Mutations in a minibinder against a Megamimivirinae GTP-binding protein

The target is a GTP-binding protein from Megamimivirinae, or possibly one domain of it: MSHNIASTIRNYYPKLFVKETIQNDFKLPPEKYDGHIEYKRTLINCDNIKIEQYATQMKWRIFQRKKLRATYFIGVDDDGSIYGLDNNELFESFKCFIEIANKINASIIGVNVIQINNKIIIKTGVMKKKMENEYIDFEDNNNY

The starting minibinder: PLTPEEREKLELKFFLEMLLKMVDESDLSEAQKKQNKSFVNFGLKALASGSMTPESVIQFLMIMLSQ

The two are predicted to dock like this:
């Protein structure tokens, strides 16, 4: 019964963990050019240039819809093929993803694991932070 | 009075601080304790800064602490 910290989290928050398990021949559709969905094979070895490029891309994906949300699949190639993530790639990609989101003042709003045979990918959401402490509703009202 | 969002954030902060104590009191190796505390502290920073919603912090920690 030692070092069961993960089970403590599960006991306190049982409804937050949606684990999807998918067997055999699963493949996502190819990534669409437009829309709010982005595929990344990994997000490792991200230098500052890569972070800035990915931040611009993330902002573009978020603004595809009025909900100001984008969905990322990490561990998936652009053609929809499942690459999968090992433990090191998972943590490093998540660190990089947070750094990218921070560059554009966006927040991570969901993190889910999808297991496809022996491979793991991450489905995560990112949303532009609302200025809850400030009432700024300018884009629709600036012309009045 | 606290908004529901502020209350949820505060409650999670207390829960994460409890997790830090649980890691310290566990029978894990010192290296594992250090690593697990770094994950929880990462979550505390992300929560405080608003980089992650409370739910996403919990989901992240479940993933990282299950390894």
């Amino acid at each position: 019964m030692s070092h069961n910290i993960a089970s403590t989290i599960r006991n306190y928050y049982p409804k937050l963990f949606v684990k999807e398990t998918i067997q055999n021949d699963f493949k996502l559709p190819p990534e669409k050019y437009d829309g709010h969905i982005e595929y990344k094979r990994t997000l490792i070895n991200c230098d500052n240039i890569k972070i800035e490029q990915y931040a611009t891309q993330m902002k573009w994906r978020i603004f595809q819809r009025k909900k100001l949300r984008a969905t990322y699949f990490i561990g998936v190639d652009d053609d929809g093929s499942i690459y999968g993530l090992d433990n090191n790639e998972l943590f490093e990609s998540f660190k990089c993803f947070i750094e990218i989101a921070n560059k554009i003042n966006a927040s991570i709003i969901g993190v889910n694991v999808i297991q496809i045979n022996n491979k793991i990918i991450i489905k995560t959401g990112v949303m532009k932070k609302k200025m809850e402490n400030e009432y700024i509703d300018f884009e629709d009202n600036n012309n009045y | 009075p606290l908004t529901p969002e502020e209350r949820e954030k505060l409650e999670l902060k207390f829960f994460l601080e409890m997790l830090l104590k649980m890691v310290d009191e566990s029978d894990l190796s010192e290296a594992q304790k250090k690593q697990n505390k770094s994950f929880v502290n990462f979550g505390l920073k992300a929560l405080a800064s608003g980089s992650m919603t409370p739910e996403s912090v919990i989901q992240f920690l479940m993933i990282m602490l299950s390894q």

None of these binders has been made or assayed, so every structure and binding effect here is a prediction.

1. What happens when I63K and M64A are made together in the binder's third helix? Prediction: computed binding goes down sharply, and the starting design remains the parent sequence. Ile63 originally rests against the target's Leu90 and Val113, and Met64 against its Leu90 and Phe91. The double mutant cannot be placed on the target with confidence. A charge may be unwelcome on this nonpolar patch, or alanine may be too short to replace methionine, but the two effects cannot be separated.

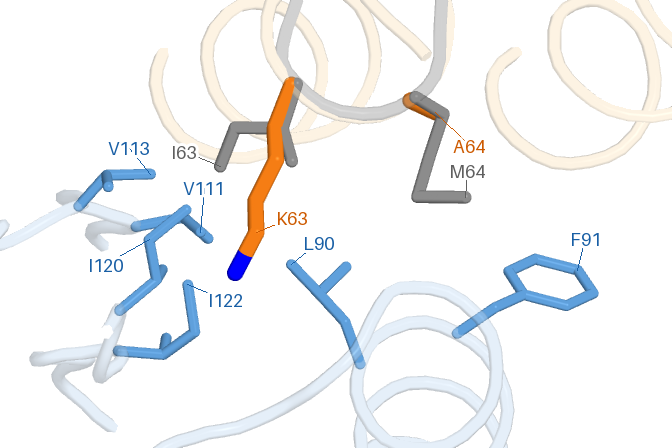
I63K and M64A, laid onto the parent's pose near target Leu90, Phe91 and Val113, with old side chains gray, new ones orange and target residues blue. Dashes in these pictures mark polar contacts in a single prediction; only those that persist from model to model count as bonds in the text.

2. How does the binder respond to L12V in its first helix? Prediction: it is far more likely to bind, by the model, and Val12 joins the parent sequence. Leucine and valine both only graze the target's Tyr13, so the local contacts do not explain the gain. A hydrogen bond appears elsewhere, between binder Asn36 and target Ser2, though it need not be the cause.

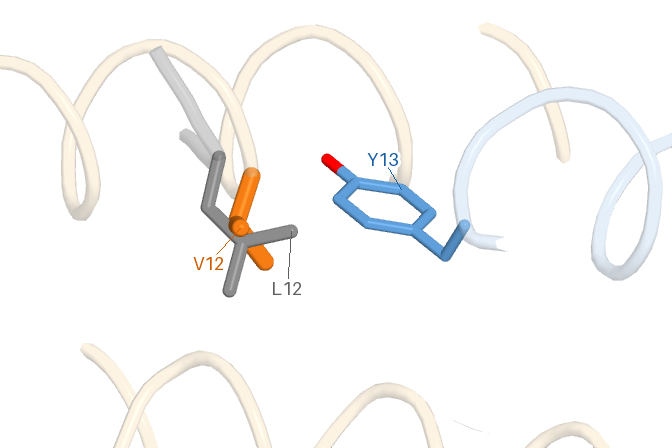
L12V beside target Tyr13.

3. What does I63Y do in the third helix? Prediction: the modelled interaction gets weaker, and Ile63 stays. Isoleucine contacts the target's Leu90, Val111 and Val113. Tyrosine keeps Leu90 and Val113 and adds a hydrogen bond to target Asn87, but it gives up Val111, and binder Asn36 loses its bond to target Ser2. The ring may be too bulky for this site, at a cost that a new hydrogen bond does not repay.

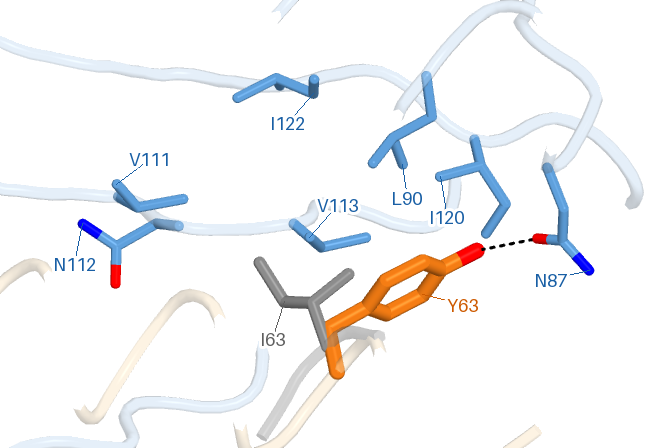
I63Y among target Asn87, Leu90, Val111 and Val113.

4. What follows from S49Q in the second helix? Prediction: computed binding is about level, and the parent sequence keeps Ser49. Serine lies just within reach of the target's Lys129. Glutamine forms a hydrogen bond to that lysine through its backbone, while binder Gly50 loses its backbone bond to target Ser107. The exchange of one polar contact for another may roughly cancel out.

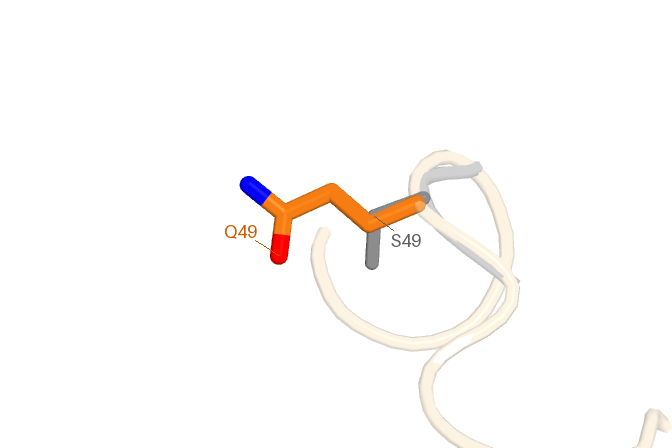
S49Q, with no target residue near enough to be drawn.

5. How does L61R in the third helix fare? Prediction: it is expected to reduce affinity and is not kept. Either side chain only brushes the target's Ile9, but contacts shift elsewhere. Binder Glu5, Gln59 and Leu65 gain contacts with target Tyr135, Leu16 and Ala6, respectively, while binder Val23, Asn36 and Ser56 lose theirs with target Ile5, Ser2 and Ile109. Leucine may help hold the binder's own helices in place, a job poorly suited to a charged arginine.

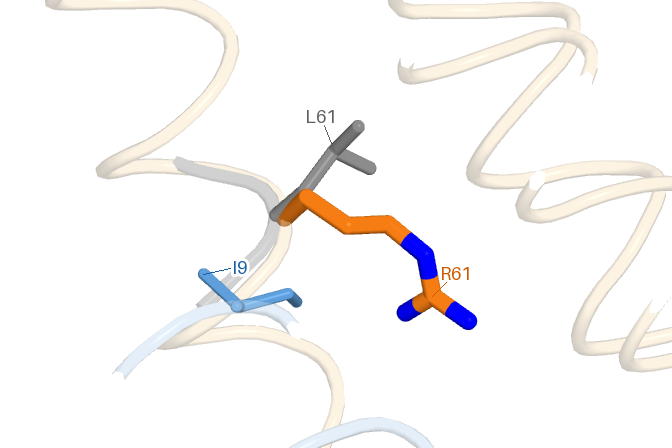
L61R near target Ile9.

6. What is the effect of Q67N at the binder's C-terminus? Prediction: the modelled interaction is essentially unchanged, so Gln67 remains. Glutamine lies against the target's Asn87. Asparagine, one methylene shorter, keeps that contact and adds a hydrogen bond to it, while binder Val23 loses touch with target Ile5. A bond at a chain end probably competes with water and may be worth little.

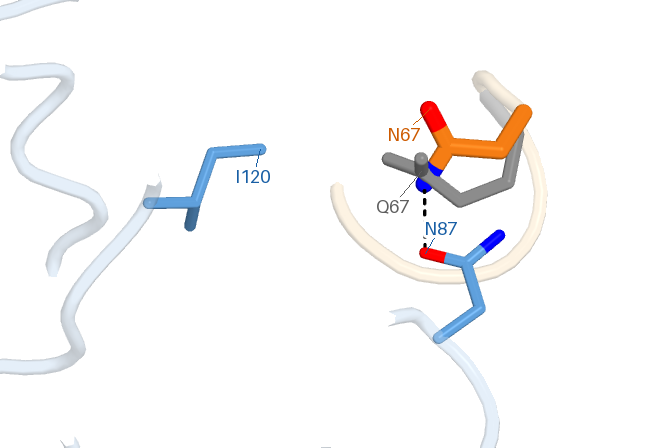
Q67N with target Asn87 and Ile120.

7. What comes of I58V in the third helix? Prediction: computed binding goes down, and Ile58 is retained. Isoleucine spans the target's Tyr13, Leu16 and Phe17, whereas valine reaches only the first two. The bond from binder Asn36 to target Ser2 also disappears. The extra carbon of isoleucine plausibly fills the space next to Phe17, which would explain why so conservative a mutation matters.

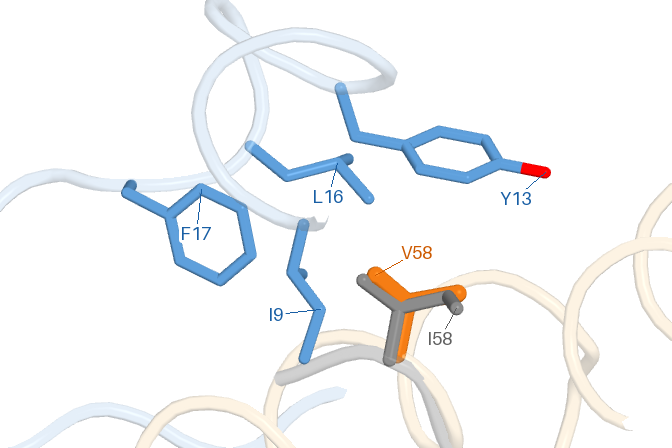
I58V facing target Tyr13, Leu16 and Phe17.

8. What if F39Y in the second helix is combined with S56A in the third? Prediction: the pair is expected to enhance affinity, and both mutations enter the parent sequence. Tyr39 leans on the target's Phe91, as phenylalanine does. Ala56 keeps serine's contacts with target Ile108, Ile109 and Gly110, but has no hydroxyl to bond to the Ile108 backbone. A methyl group may suit this close fit better, although neither mutation can be credited alone. Binder Asn36 again loses its bond to target Ser2, this time in an improved design, which suggests that the bond is dispensable.

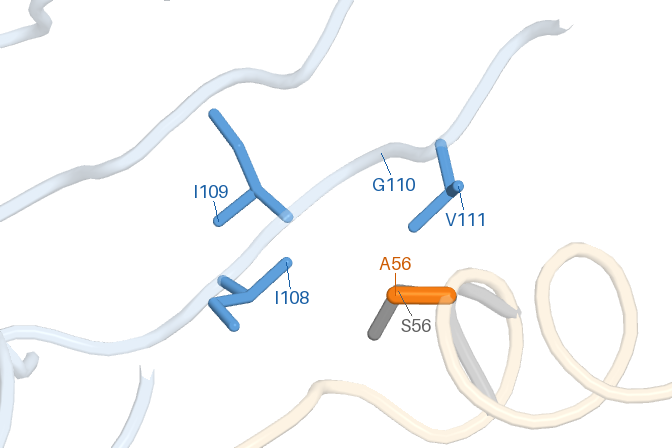
S56A against target Ile108, Ile109, Gly110 and Val111.

9. How does Q59E, an acid in place of an amide, affect the third helix's fit to the target? Prediction: the modelled interaction gets much weaker, and Gln59 stays. Glutamine contacts the target's Leu16 and Val111 and forms hydrogen bonds to the backbone of each. Glutamate still touches both but bonds only to Val111. Although similar in shape, a carboxylate cannot donate a hydrogen bond, and taking its charge out of water beside nonpolar residues is probably costly.

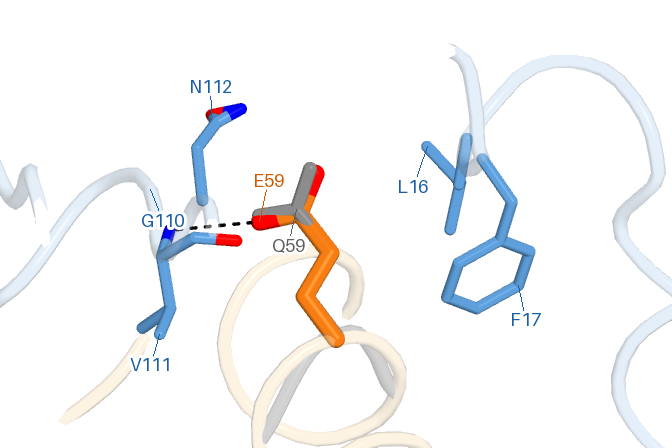
Q59E with target Leu16, Phe17 and Val111.

10. What do the adjacent third-helix mutations F60R and L61I produce? Prediction: this variant is far less likely to bind, by the model, and neither mutation is kept. In the parent sequence, Phe60 nestles against the target's Phe91 and Phe94, while Leu61 hardly reaches its Ile9. No reliable bound arrangement emerges for the variant. Putting a charge into an aromatic cluster is the likelier cause, but a contribution from L61I cannot be excluded.

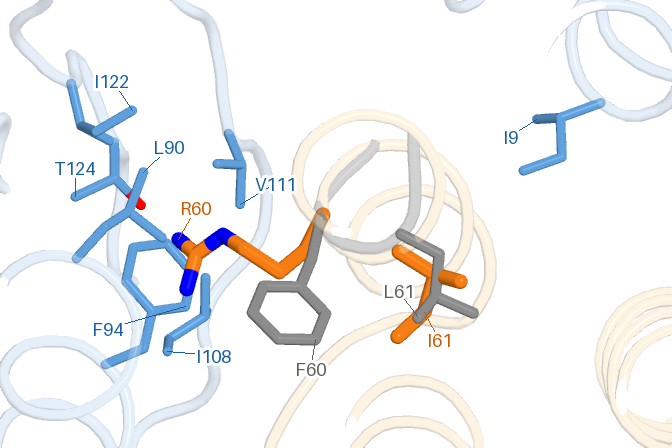
F60R and L61I, laid onto the parent's pose near target Ile9, Leu90, Phe94 and Val111.

11. What happens when I63G removes a side chain from the third helix? Prediction: computed binding goes up, and Gly63 is carried forward. Isoleucine here contacts the target's Val111 and Val113, while glycine merely skims Val113. Elsewhere, binder Phe42 gains contact with target Phe94, and binder Phe60 with target Val111. Hydrogen bonds are lost from binder Ser49, Gly50 and Gln59 to target Lys129, Ser107 and Leu16, respectively. Glycine usually destabilizes a helix, but less bulk may let the aromatic residues settle closer, which fits the setback with tyrosine in step 3. The tolerated loss of the Leu16 bond also points to charge as the main trouble in step 9.

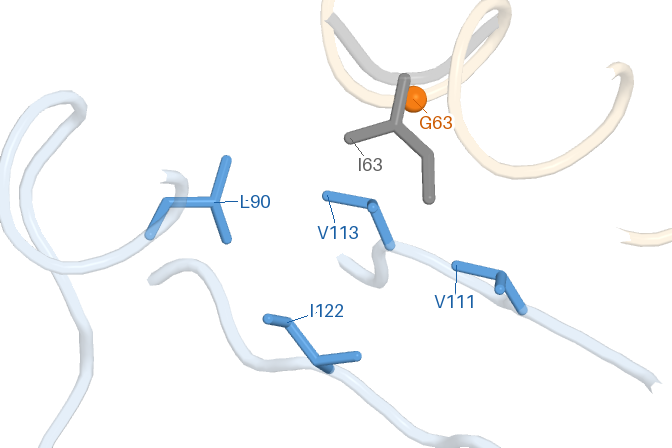
I63G near target Leu90, Val111, Val113 and Ile122.

12. What results from M22E in the first helix together with T53I in the loop before the third? Prediction: the pair is expected to reduce affinity greatly, and the parent sequence stands. Met22 covers the target's Ile5 and Thr8. Thr53 pairs its backbone with that of target Ile108 and touches Ile109. With both replaced, the binder's position on the target becomes uncertain. Glutamate may spoil a largely nonpolar contact, or isoleucine may disturb the loop, and this step does not tell them apart.

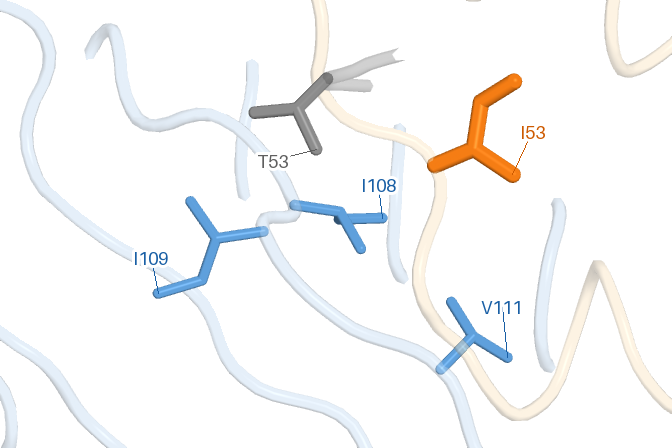
T53I, laid onto the parent's pose beside target Ile108, Ile109 and Val111.

13. How does M52R fare in the same loop? Prediction: computed binding drops steeply, so Met52 remains. Methionine sits among the target's Phe94, Ile98 and Ile108, where a helix meets a strand, and the arginine variant yields no trustworthy model of the complex. Both side chains are long and flexible, so the likely problem is arginine's charged tip in a hydrophobic pocket.

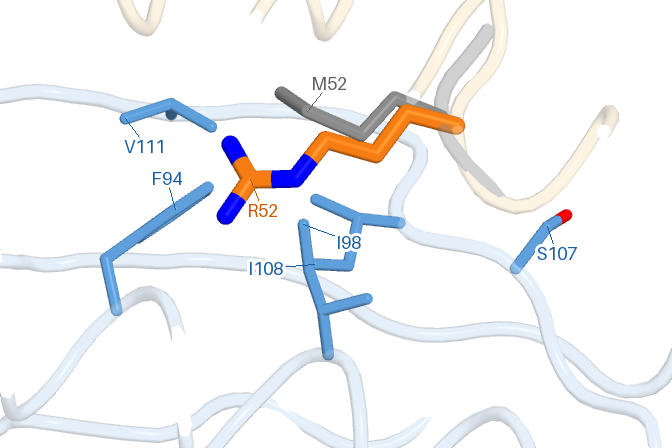
M52R, laid onto the parent's pose among target Phe94, Ile98 and Ile108.

14. What does S51F do, one residue earlier? Prediction: the modelled interaction gets far weaker, and Ser51 is retained. Serine forms a hydrogen bond to the target's Asn102 and a backbone-to-backbone bond with its Ile108. Phenylalanine keeps the backbone bond but can only lean against Asn102. New contacts from binder Glu5 to target Tyr135 and from binder Gln67 to target Asn87 do not compensate. The site appears to prefer a small, polar side chain.

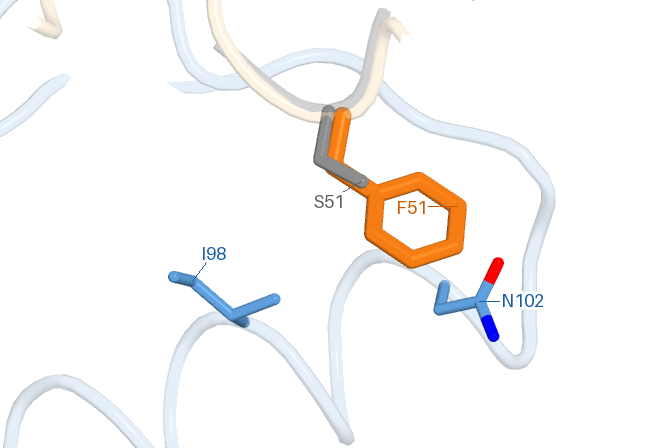
S51F next to target Ile98 and Asn102.

15. What if S51H in the loop is paired with A56V in the third helix? Prediction: the binder is less likely to bind, by the model, and both mutations are dropped. His51 keeps a hydrogen bond to the target's Asn102 and presses against it and Ile98, but loses serine's backbone pairing with Ile108. Val56 touches target Ile108 and Ile109 but, unlike alanine, misses Gly110. Binder Met52 also loses contact with target Ile108, Thr53 loses its backbone bond there, and Phe42 parts from target Phe94. Added bulk at either position may lift the loop off the strand.

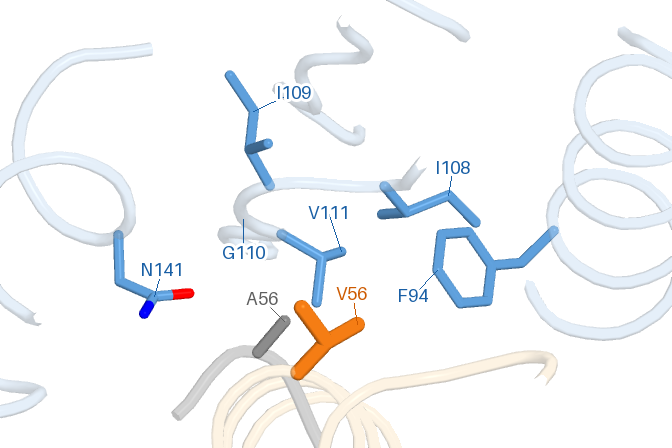
A56V with target Phe94, Ile108, Ile109 and Gly110.

16. And what if S51H is paired with A56I? Prediction: computed binding falls far below that of the parent sequence, which stays as it is. Ile56 keeps alanine's contacts with the target's Ile108, Ile109 and Gly110 and adds Val111. His51 touches target Asn102 without a hydrogen bond. As in step 15, binder residues 51 and 53 lose their backbone bonds to the strand, Met52 and Phe42 lose the same contacts, and binder Leu65 gains one with target Ile5. The two variants differ only at position 56, so the larger isoleucine seems to deepen the disruption, despite its wider reach.

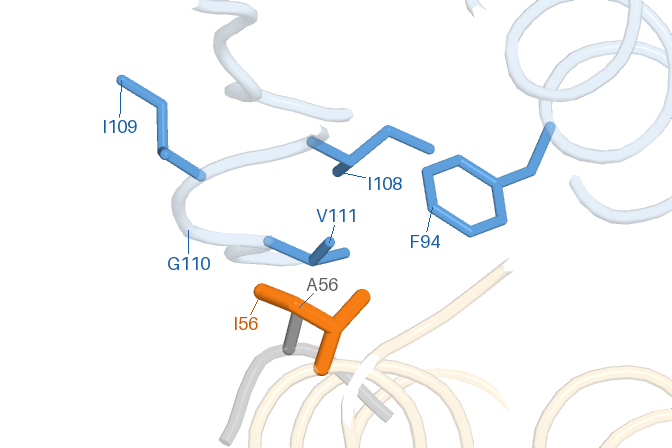
A56I with target Ile108, Ile109, Gly110 and Val111.

17. How does the loop take T53D? Prediction: expected affinity stays about the same, and the parent sequence keeps Thr53. Aspartate preserves both the backbone bond with the target's Ile108 and the contact with its Ile109. Binder Ser51 and Gln67 pick up contacts with target Ile98 and Asn87, respectively. Position 53 may work mainly through its backbone, leaving a charged side chain access to water.

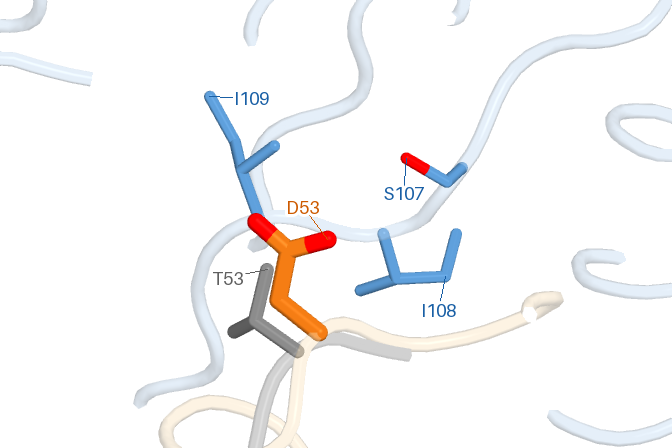
T53D alongside target Ser107, Ile108 and Ile109.

18. What is the effect of D27E in the loop after the first helix? Prediction: the modelled interaction holds roughly steady, and Asp27 stays. Aspartate rests against the target's Met1, whereas glutamate has no consistent partner on the target. Binder Gln67 gains a contact with target Asn87. The contact at the target's N-terminus probably contributes little.

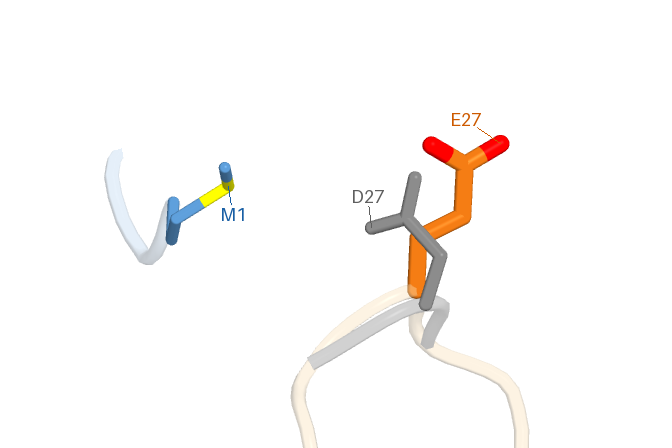
D27E near target Met1.

The best design overall carries L12V, F39Y, S56A and I63G. It has a confidently modelled interface and is predicted to bind far better than the start: PLTPEEREKLEVKFFLEMLLKMVDESDLSEAQKKQNKSYVNFGLKALASGSMTPEAVIQFLMGMLSQ

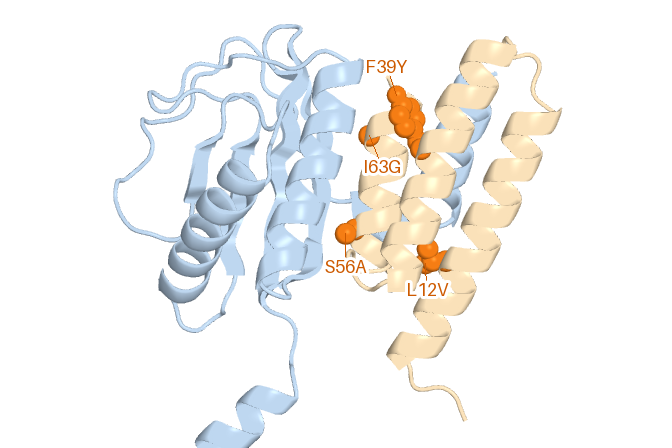
The final complex, with the target pale blue, the binder pale orange and the changes L12V, F39Y, S56A and I63G marked as orange spheres.

The predictions favor a binder that covers two hydrophobic surfaces and lies close along the target's strand from Ile108 to Val111. On the target's N-terminal helical region, from Ile5 to Phe17, the binder uses Phe15, Leu19, Met22, Ile58 and Met62. Isoleucine is preferred to valine at position 58, and valine to leucine at position 12. On the helix bearing target Leu90, Phe91, Phe94 and Ile98, the binder uses the aromatic Tyr39, Phe42 and Phe60 and the flexible, nonpolar Met52 and Met64.

Along the strand, the models favor backbone hydrogen bonds from binder positions 51 and 53 to target Ile108. They also favor a small polar serine at binder position 51 for target Asn102, a small residue such as alanine at 56, a neutral amide at 59, and glycine over isoleucine or tyrosine at 63. They disfavor arginine at 52 and 61 and probably at 60, glutamate at 59, and added bulk at 51, 56 and 63. The single mutations at binder positions 27, 49, 53 and 67 make little predicted difference.